# An antibody at the surface of an AraC-type DNA-binding domain

At the centre of this site sat a single glutamate, on a target helix, with all three heavy-chain CDR loops of an antibody gathered around it. Our target was an AraC-type DNA-binding domain-containing protein from Vibrionales, possibly just one domain of it, and our binder was an antibody Fv. Every structure and binding outcome here came from prediction rather than measurement.

Here is the target: MNYAIEFHDANYPFLNVAARKKALKHSLLSVVEGLALIKLGKHEYAIEPGQHFWIPQGCLSALTFLPNTRVTRCAFSVRLTDVFPQQAGYVEPSALLSALIEKLVTTKARSEHQLNLLAVVRHEVLTLKPALTRSALTDSINQWTPGCESRVSIELCLVLTMREARKMKLSGKKQSEIVAKLFDNNLGEYEQLCFLVFGEAL

And here is the starting antibody: VH: EVQLVESGGGLVQPGGSLRLSCAASGFTYSDNGIHWVRQAPGKGLEWVASIIPAYGLTYYADSVKGRFTISADTSKNTAYLQMNSLRAEDTAVYYCARYEYDPDDPNIVRFYWGQGTLVTVSS VL: DIQMTQSPSSLSASVGDRVTITCRASQSISRYFAWYQQKPGKAPKLLIYSATYLQSGVPSRFSGSRSGTDFTLTISSLQPEDFATYYCQQLSFMLLTFGQGTKVEIK

Predicted starting complex, target first:
Amino acid sequence: MNYAIEFHDANYPFLNVAARKKALKHSLLSVVEGLALIKLGKHEYAIEPGQHFWIPQGCLSALTFLPNTRVTRCAFSVRLTDVFPQQAGYVEPSALLSALIEKLVTTKARSEHQLNLLAVVRHEVLTLKPALTRSALTDSINQWTPGCESRVSIELCLVLTMREARKMKLSGKKQSEIVAKLFDNNLGEYEQLCFLVFGEAL
Amino acid sequence: EVQLVESGGGLVQPGGSLRLSCAASGFTYSDNGIHWVRQAPGKGLEWVASIIPAYGLTYYADSVKGRFTISADTSKNTAYLQMNSLRAEDTAVYYCARYEYDPDDPNIVRFYWGQGTLVTVSS
Amino acid sequence: DIQMTQSPSSLSASVGDRVTITCRASQSISRYFAWYQQKPGKAPKLLIYSATYLQSGVPSRFSGSRSGTDFTLTISSLQPEDFATYYCQQLSFMLLTFGQGTKVEIK
């Protein structure tokens, strides 16, 4: 009963790169720790700790969660008759919605208490006003390319380079080609970074 | 003013352990990479280990992998190097080094170094 | 394979000489590059950061340049206090790489 609204608290110790796909449910994504990136069309948006992002059902997006990232997500079934916000974007939760999200983290899953809290969340999200804004970090990420002088931190550059390596691997490129292009032929560094960043060999 | 202060060096027997500390002050960014570098007597500089606290990433030189552990406590602005199974060839001055971004141009990076702490591994 | 080839390993020079020290990266990509001066018993002292920027308090006779994978430290007119060992440094993500050093001695 009441699978129409779900709450998830997820930890990403390793880089997690989701394929581009249409959202099956409306969701409110909140970053507690770390960094999440959402690619919408030709632009990628950074979601930083304390930020909240609305993803409507049918939204075509690709999500990346950087290592050591913790997020919460409220997901809303399309079976709900409410008129949810139709645009993707950053949102400013009410004081009540913010408190509800915090309380849900420590609330027993599938309890009567959780169901009551989620019922209030359902109402609170209807008035959200999603907007796409560009922080300096978002702009820097959109301008980033492998191997060039970078406006992103050394730390972020590392993770974005590893994501590019994964993309090359999935497109059929050989390991030697990836290592030559992205790691100056340092196979040892590449192999260690794969284990550290992805938790496994690519 | 940016400062790094290493401590915890000393004389230890082969097979022994030491824990080095690197206390940082004056840095704007607590999550920047922290590096341990050593210099054996009469030798050049050798990288030992790195940590990126922002992502919980650690990386080690092959010569110390499995024996040394780097960690950081960002609430205390302190990094640590736990050195186990010490060998004579680990005898060196150990420096910590940490970079900072220029406040006006984030593409400009500058490393700061501590004064070093001496580790002597000898019977 | 990331290696820093620094040359020469040592040199003898007189006060007033122009001194050039080179480092060559084995790869074409450098995320960060610096030059250090070290005197016996002291930590390395930063001279040049991000390949070409002069550190505050370092005399203008020191300069750094880059051409592809070749990095150069120049001392335009050597002074008595410049007799020391010089190291280059590169950062590749988490890996610091150092040149083997160049000892500058009195002729």

Numbering runs sequentially along each chain, with no antibody scheme applied. I will call binder residues heavy or light, and any residue without such a label is the target's.

That glutamate was Glu155. It took hydrogen bonds from heavy Tyr99, heavy Tyr101 and the backbone of heavy Gly33, while heavy Ile52 and heavy Tyr55 lay against it. Each variant was built on the best design so far, the incumbent, and compared with it.

## Around heavy CDR-H2

We began with heavy I52K, and the prediction was a far looser binder. The isoleucine had rested against Glu155, but with lysine there was no reliable model of the complex. A positive charge beside a glutamate sounds attractive, yet this crowded spot may have needed a compact, nonpolar shape. The starting design stayed.

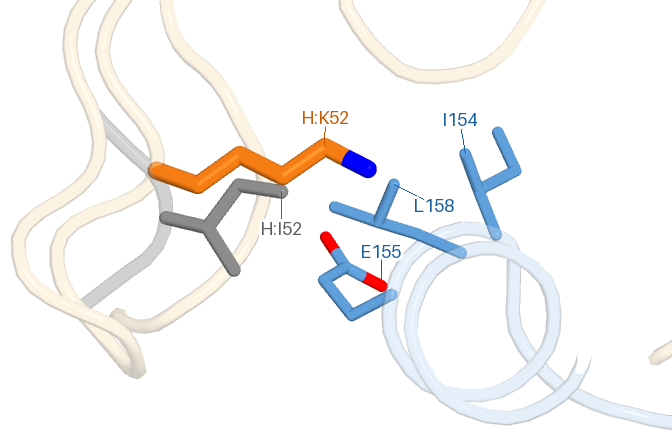
Heavy I52K beside Ile154, Glu155 and Leu158, with the old side chain in gray, the new one in orange and the target's residues in blue. Dashes in these pictures mark polar contacts in a single prediction; the discussion ignores those that don't recur across predictions.

Heavy L57F brought a large improvement in predicted affinity. Leucine had touched Leu196 and Val197, and phenylalanine kept both while reaching Pro67. The broad ring presumably covered this hydrophobic patch more fully. Nearby, heavy Tyr55 let go of Leu66 and gained a hydrogen bond to the backbone of Glu155, and the backbone of light Ser28 bonded to Asp184. This variant became the incumbent.

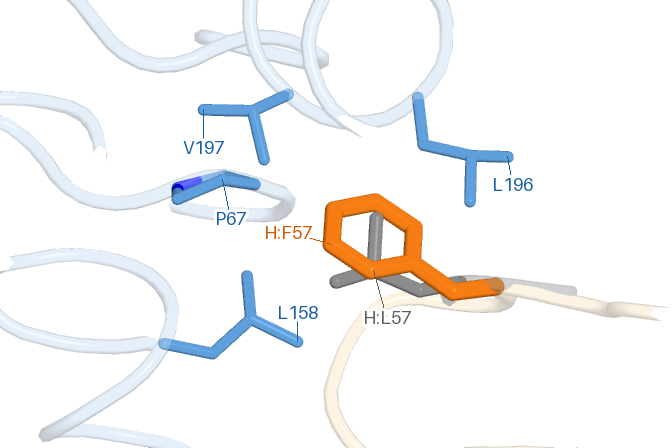
Heavy L57F with Pro67, Leu158, Leu196 and Val197.

## Heavy CDR-H3 and its partners

With heavy D105V in place, modelled binding was about the same. Neither aspartate nor valine held a steady contact with the target, which may be why losing the charge mattered little. Light Arg31 slipped off Cys148 at no evident cost, and we kept the incumbent.

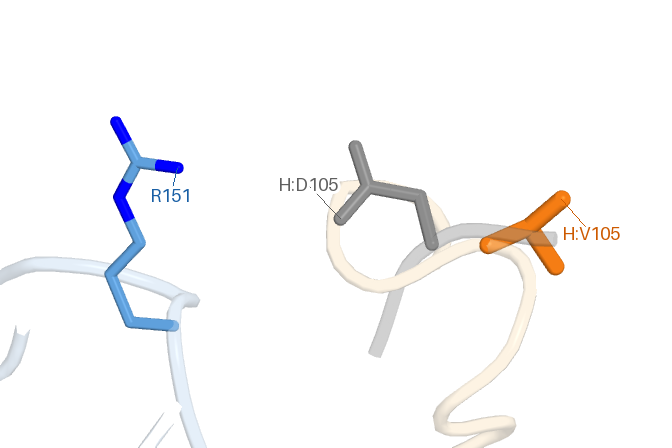
Heavy D105V near Arg151.

Heavy Y101T with light Q27Y probably made a worse binder. Heavy Tyr101 had lain against Ser153 and Ile154 while hydrogen-bonding to Glu155 and the backbone of Ile154. Threonine held none of this. Light position 27, meanwhile, traded a backbone hydrogen bond to Asp184 for contact with Asn186. I suspect the lost tyrosine, although the pairing left that unproven. Neither change was kept.

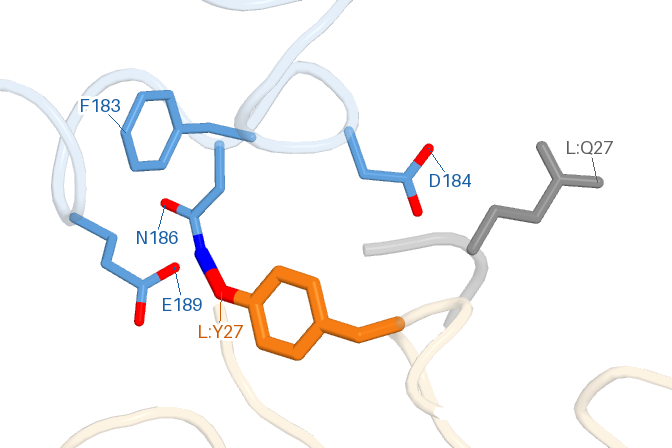
Light Q27Y among Phe183, Asp184, Asn186 and Glu189.

Heavy Y59T and heavy N107R together were predicted to bind more tightly. At heavy position 59, threonine touched Gln192 just as tyrosine had. Heavy Asn107 had bonded to the backbone of Ser150 and leaned on Arg151. The arginine lay against both, despite bringing two positive charges close, and heavy Tyr55 regained Leu66. The contacts offered no clear explanation, and neither change could claim the credit alone. Both entered the incumbent.

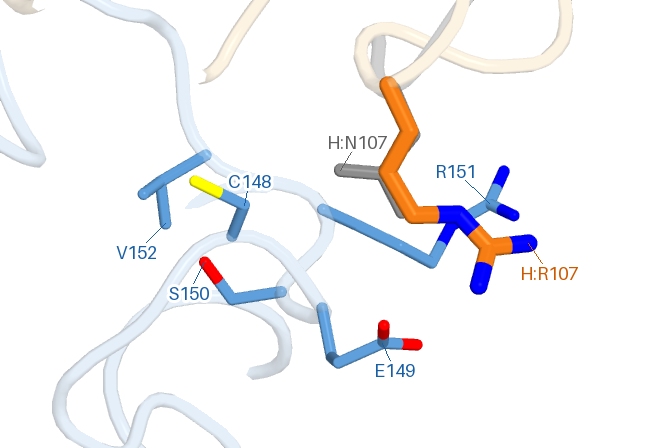
Heavy N107R along the target loop from Cys148 to Val152.

Heavy P53Q with heavy Y101S produced a decline in computed affinity. Proline and glutamine alike only grazed Asn68. Serine, however, lost everything heavy Tyr101 had done at Ser153, Ile154 and Glu155, though heavy Pro106 picked up Ser153. Small hydroxyl side chains had now twice failed to keep these contacts, suggesting that the ring supplied both surface and reach. The incumbent stood.

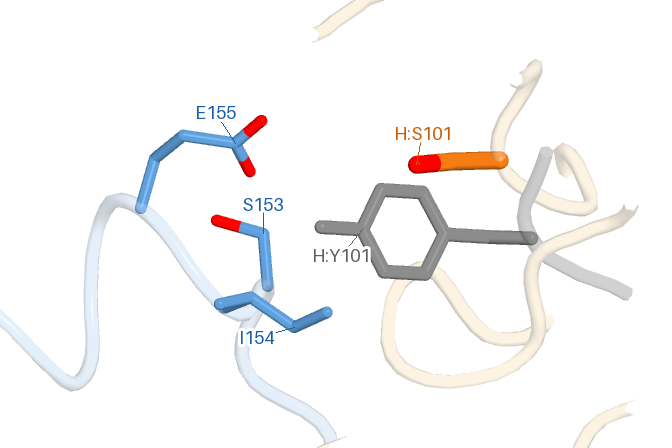
Heavy Y101S facing Ser153, Ile154 and Glu155.

## The hydrophobic patches and the rim of Glu155

With heavy G33A and heavy F57L in place, predicted binding was weaker. Alanine preserved the glycine's backbone hydrogen bond to Glu155. Leucine held only Leu196, giving up Pro67 and Val197. That fitted the earlier preference for phenylalanine, although a cost from the alanine could not be excluded. We carried neither forward.

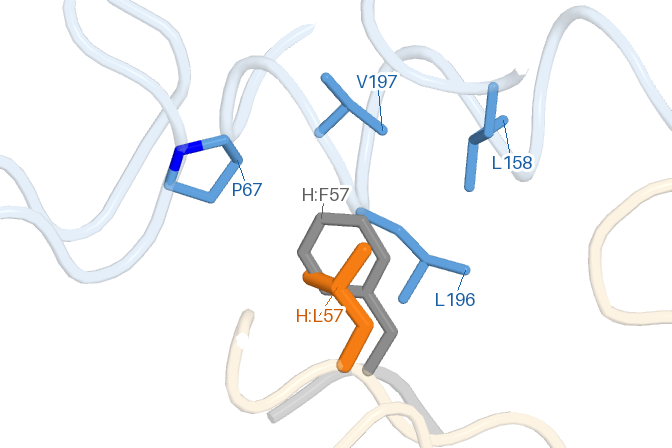
Heavy F57L with Pro67, Leu158, Leu196 and Val197.

Heavy F57H, on its own, probably made a much worse binder. The antibody adopted a different pose, and the histidine touched and hydrogen-bonded to Asn68 in place of Pro67, Leu196 and Val197. So a ring alone was apparently not enough: the patch seemed to want one that was large and nonpolar. Phenylalanine stayed.

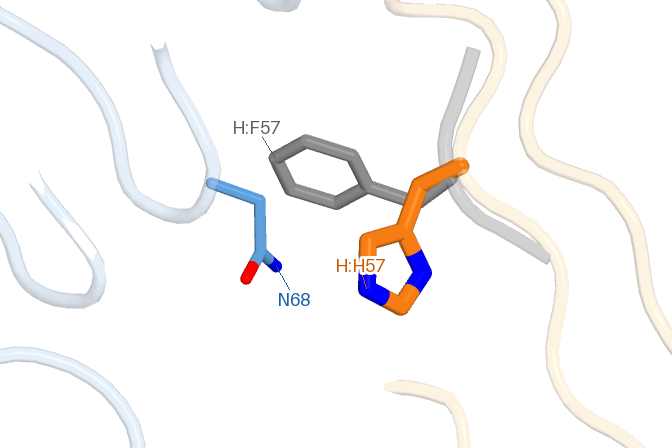
Heavy F57H near Asn68, with the old binder laid onto the new pose.

Heavy N32R, heavy A54I and light F93G came together, and the result was predicted to be on par with the incumbent. Heavy Asn32 had only brushed Glu155, whereas arginine formed a salt bridge with it. Heavy Ile54 kept the alanine's backbone bond to Asn68 and added contact with Glu155, while heavy Tyr55 lost its hydrogen bond.

On the light chain, glycine abandoned the phenylalanine's packing against Cys157, Leu158, Thr161 and Phe183, merely skimming Leu158 and Glu189. Light Leu91 reached Ile154. Gains and losses may have cancelled, so this did not show that the ring was dispensable. The incumbent remained.

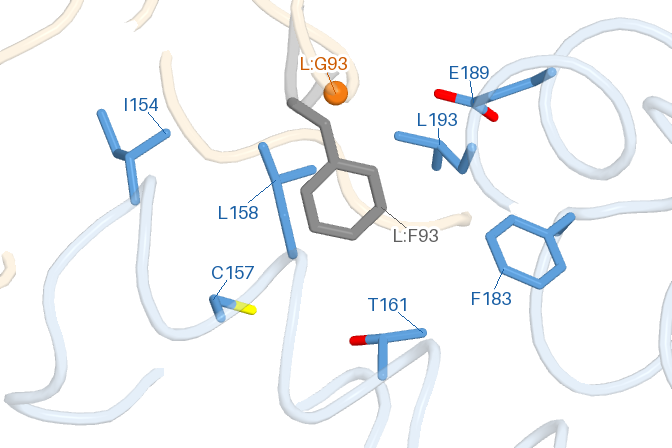
Light F93G with surrounding target residues, including Cys157, Leu158, Thr161 and Phe183.

Heavy D31V showed no real departure in predicted affinity. Aspartate and valine each made only a glancing contact with Glu155, so the position was probably too peripheral for its charge to count. The change was not kept.

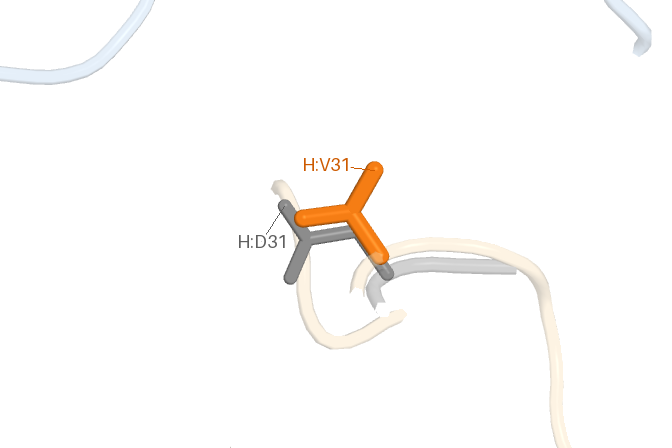
Heavy D31V, with no target residue close enough to be drawn.

With heavy D31A and heavy Y55L in place, modelled binding was weaker. Alanine lost the faint contact with Glu155. Leucine retained Pro67, Glu155 and Val159, but lost Leu66 and the tyrosine's hydrogen bond to the Glu155 backbone. Heavy Gly33 lost its bond too, and new bonds to Asn68, Asp184 and Asn186 evidently did not compensate. Since heavy position 31 had tolerated valine, the leucine was the likelier cause. We set both aside.

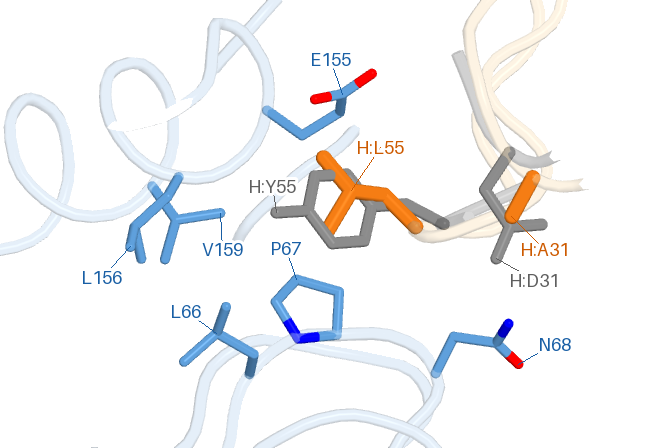
Heavy Y55L and heavy D31A, with target residues including Leu66, Pro67, Glu155 and Val159.

## The target's loops

Heavy R107F probably gave a worse binder. Phenylalanine removed the like-charge pairing with Arg151, kept the contacts with Ser150 and Arg151, and added Glu149. On paper that looked favorable, so the local contacts did not explain the result. Heavy Tyr101 did lose its packing against Ile154, and perhaps a rigid, nonpolar ring suited this polar loop poorly. Arginine stayed.

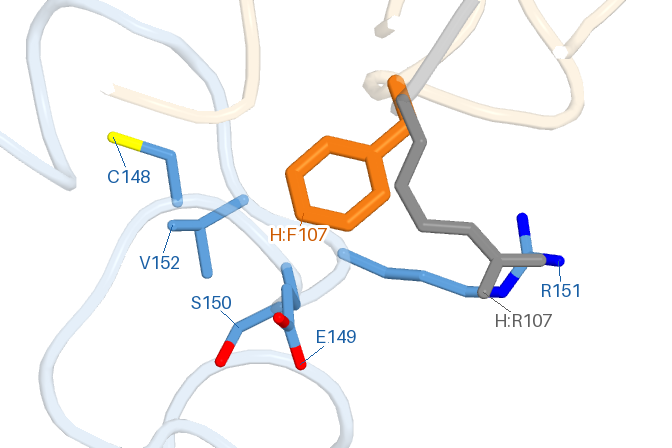
Heavy R107F beside the target loop from Cys148 to Val152.

Heavy Y55F was predicted to bind on par with the incumbent. Phenylalanine kept Leu66, Pro67, Glu155 and Val159, losing the hydrogen bond to the Glu155 backbone, while heavy Arg107 gained contact with Glu149. Set beside the leucine variant, this suggested that the ring mattered more than the hydroxyl. We retained tyrosine.

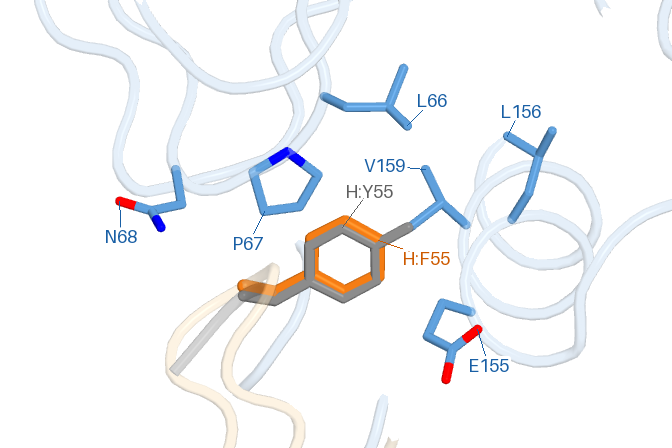
Heavy Y55F with target residues including Leu66, Pro67, Glu155 and Val159.

Heavy N32R, light I29S and light R31K together brought an improvement in computed affinity. Heavy Arg32 again turned a marginal contact with Glu155 into a salt bridge. Light Ile29 had only skirted Cys148, Leu182 and Phe183, whereas serine hydrogen-bonded to Asp184 through both backbone and side chain. Light Lys31 made no steady contact, giving up the arginine's packing on Cys148 and Ile154 and its bond to the Val152 backbone. Light Met94 gained contact with Leu158. The new polar pairings plausibly outweighed the losses, though no change was tested alone. All three were carried forward.

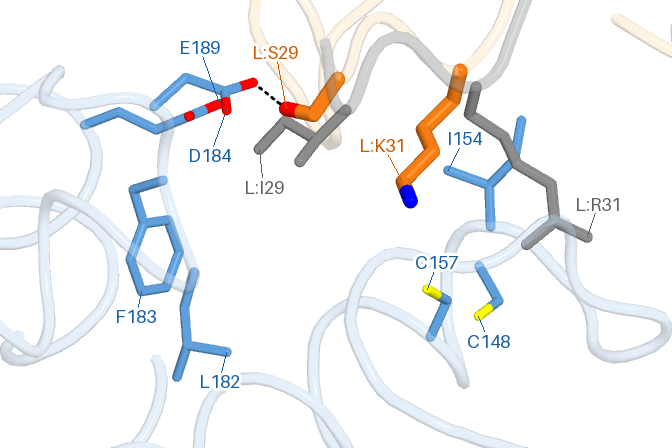
Light R31K and light I29S, with target residues including Cys148, Ile154, Phe183 and Asp184.

## The whole interface

That variant was the best overall, with a confidently modelled interface and far better predicted binding than the start. It carried heavy N32R, L57F, Y59T and N107R, plus light I29S and R31K.

Here is its sequence: VH: EVQLVESGGGLVQPGGSLRLSCAASGFTYSDRGIHWVRQAPGKGLEWVASIIPAYGFTTYADSVKGRFTISADTSKNTAYLQMNSLRAEDTAVYYCARYEYDPDDPRIVRFYWGQGTLVTVSS VL: DIQMTQSPSSLSASVGDRVTITCRASQSSSKYFAWYQQKPGKAPKLLIYSATYLQSGVPSRFSGSRSGTDFTLTISSLQPEDFATYYCQQLSFMLLTFGQGTKVEIK

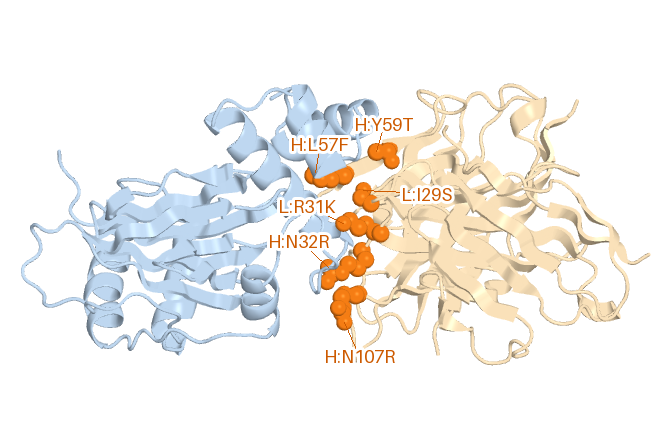
The final complex, with the target in pale blue, the binder in pale orange and the side chains that differ from the start as orange spheres.

So what did this target want? Most clearly, the predictions favored a large nonpolar ring at heavy position 57, across Pro67, Leu196 and Val197. They also favored an aromatic ring at heavy position 55, with the hydroxyl optional. Around Glu155 they favored keeping heavy Ile52 and, judging from paired changes, heavy Tyr101. Heavy Tyr99 bonded there too, but was never varied.

More tentatively, they favored heavy Arg32 for a salt bridge to Glu155 and light Ser29 for hydrogen bonds to Asp184. Heavy position 107 did better with arginine than phenylalanine, and light Phe93 covered a second hydrophobic patch, though its worth was never isolated. Valine at heavy position 31 or 105 made little difference, although heavy Asp105 formed a salt bridge with Arg151 in the final model.

The predictions argued against lysine at heavy position 52, histidine or leucine at heavy 57, and probably shrinking the rings at heavy 55 and 101.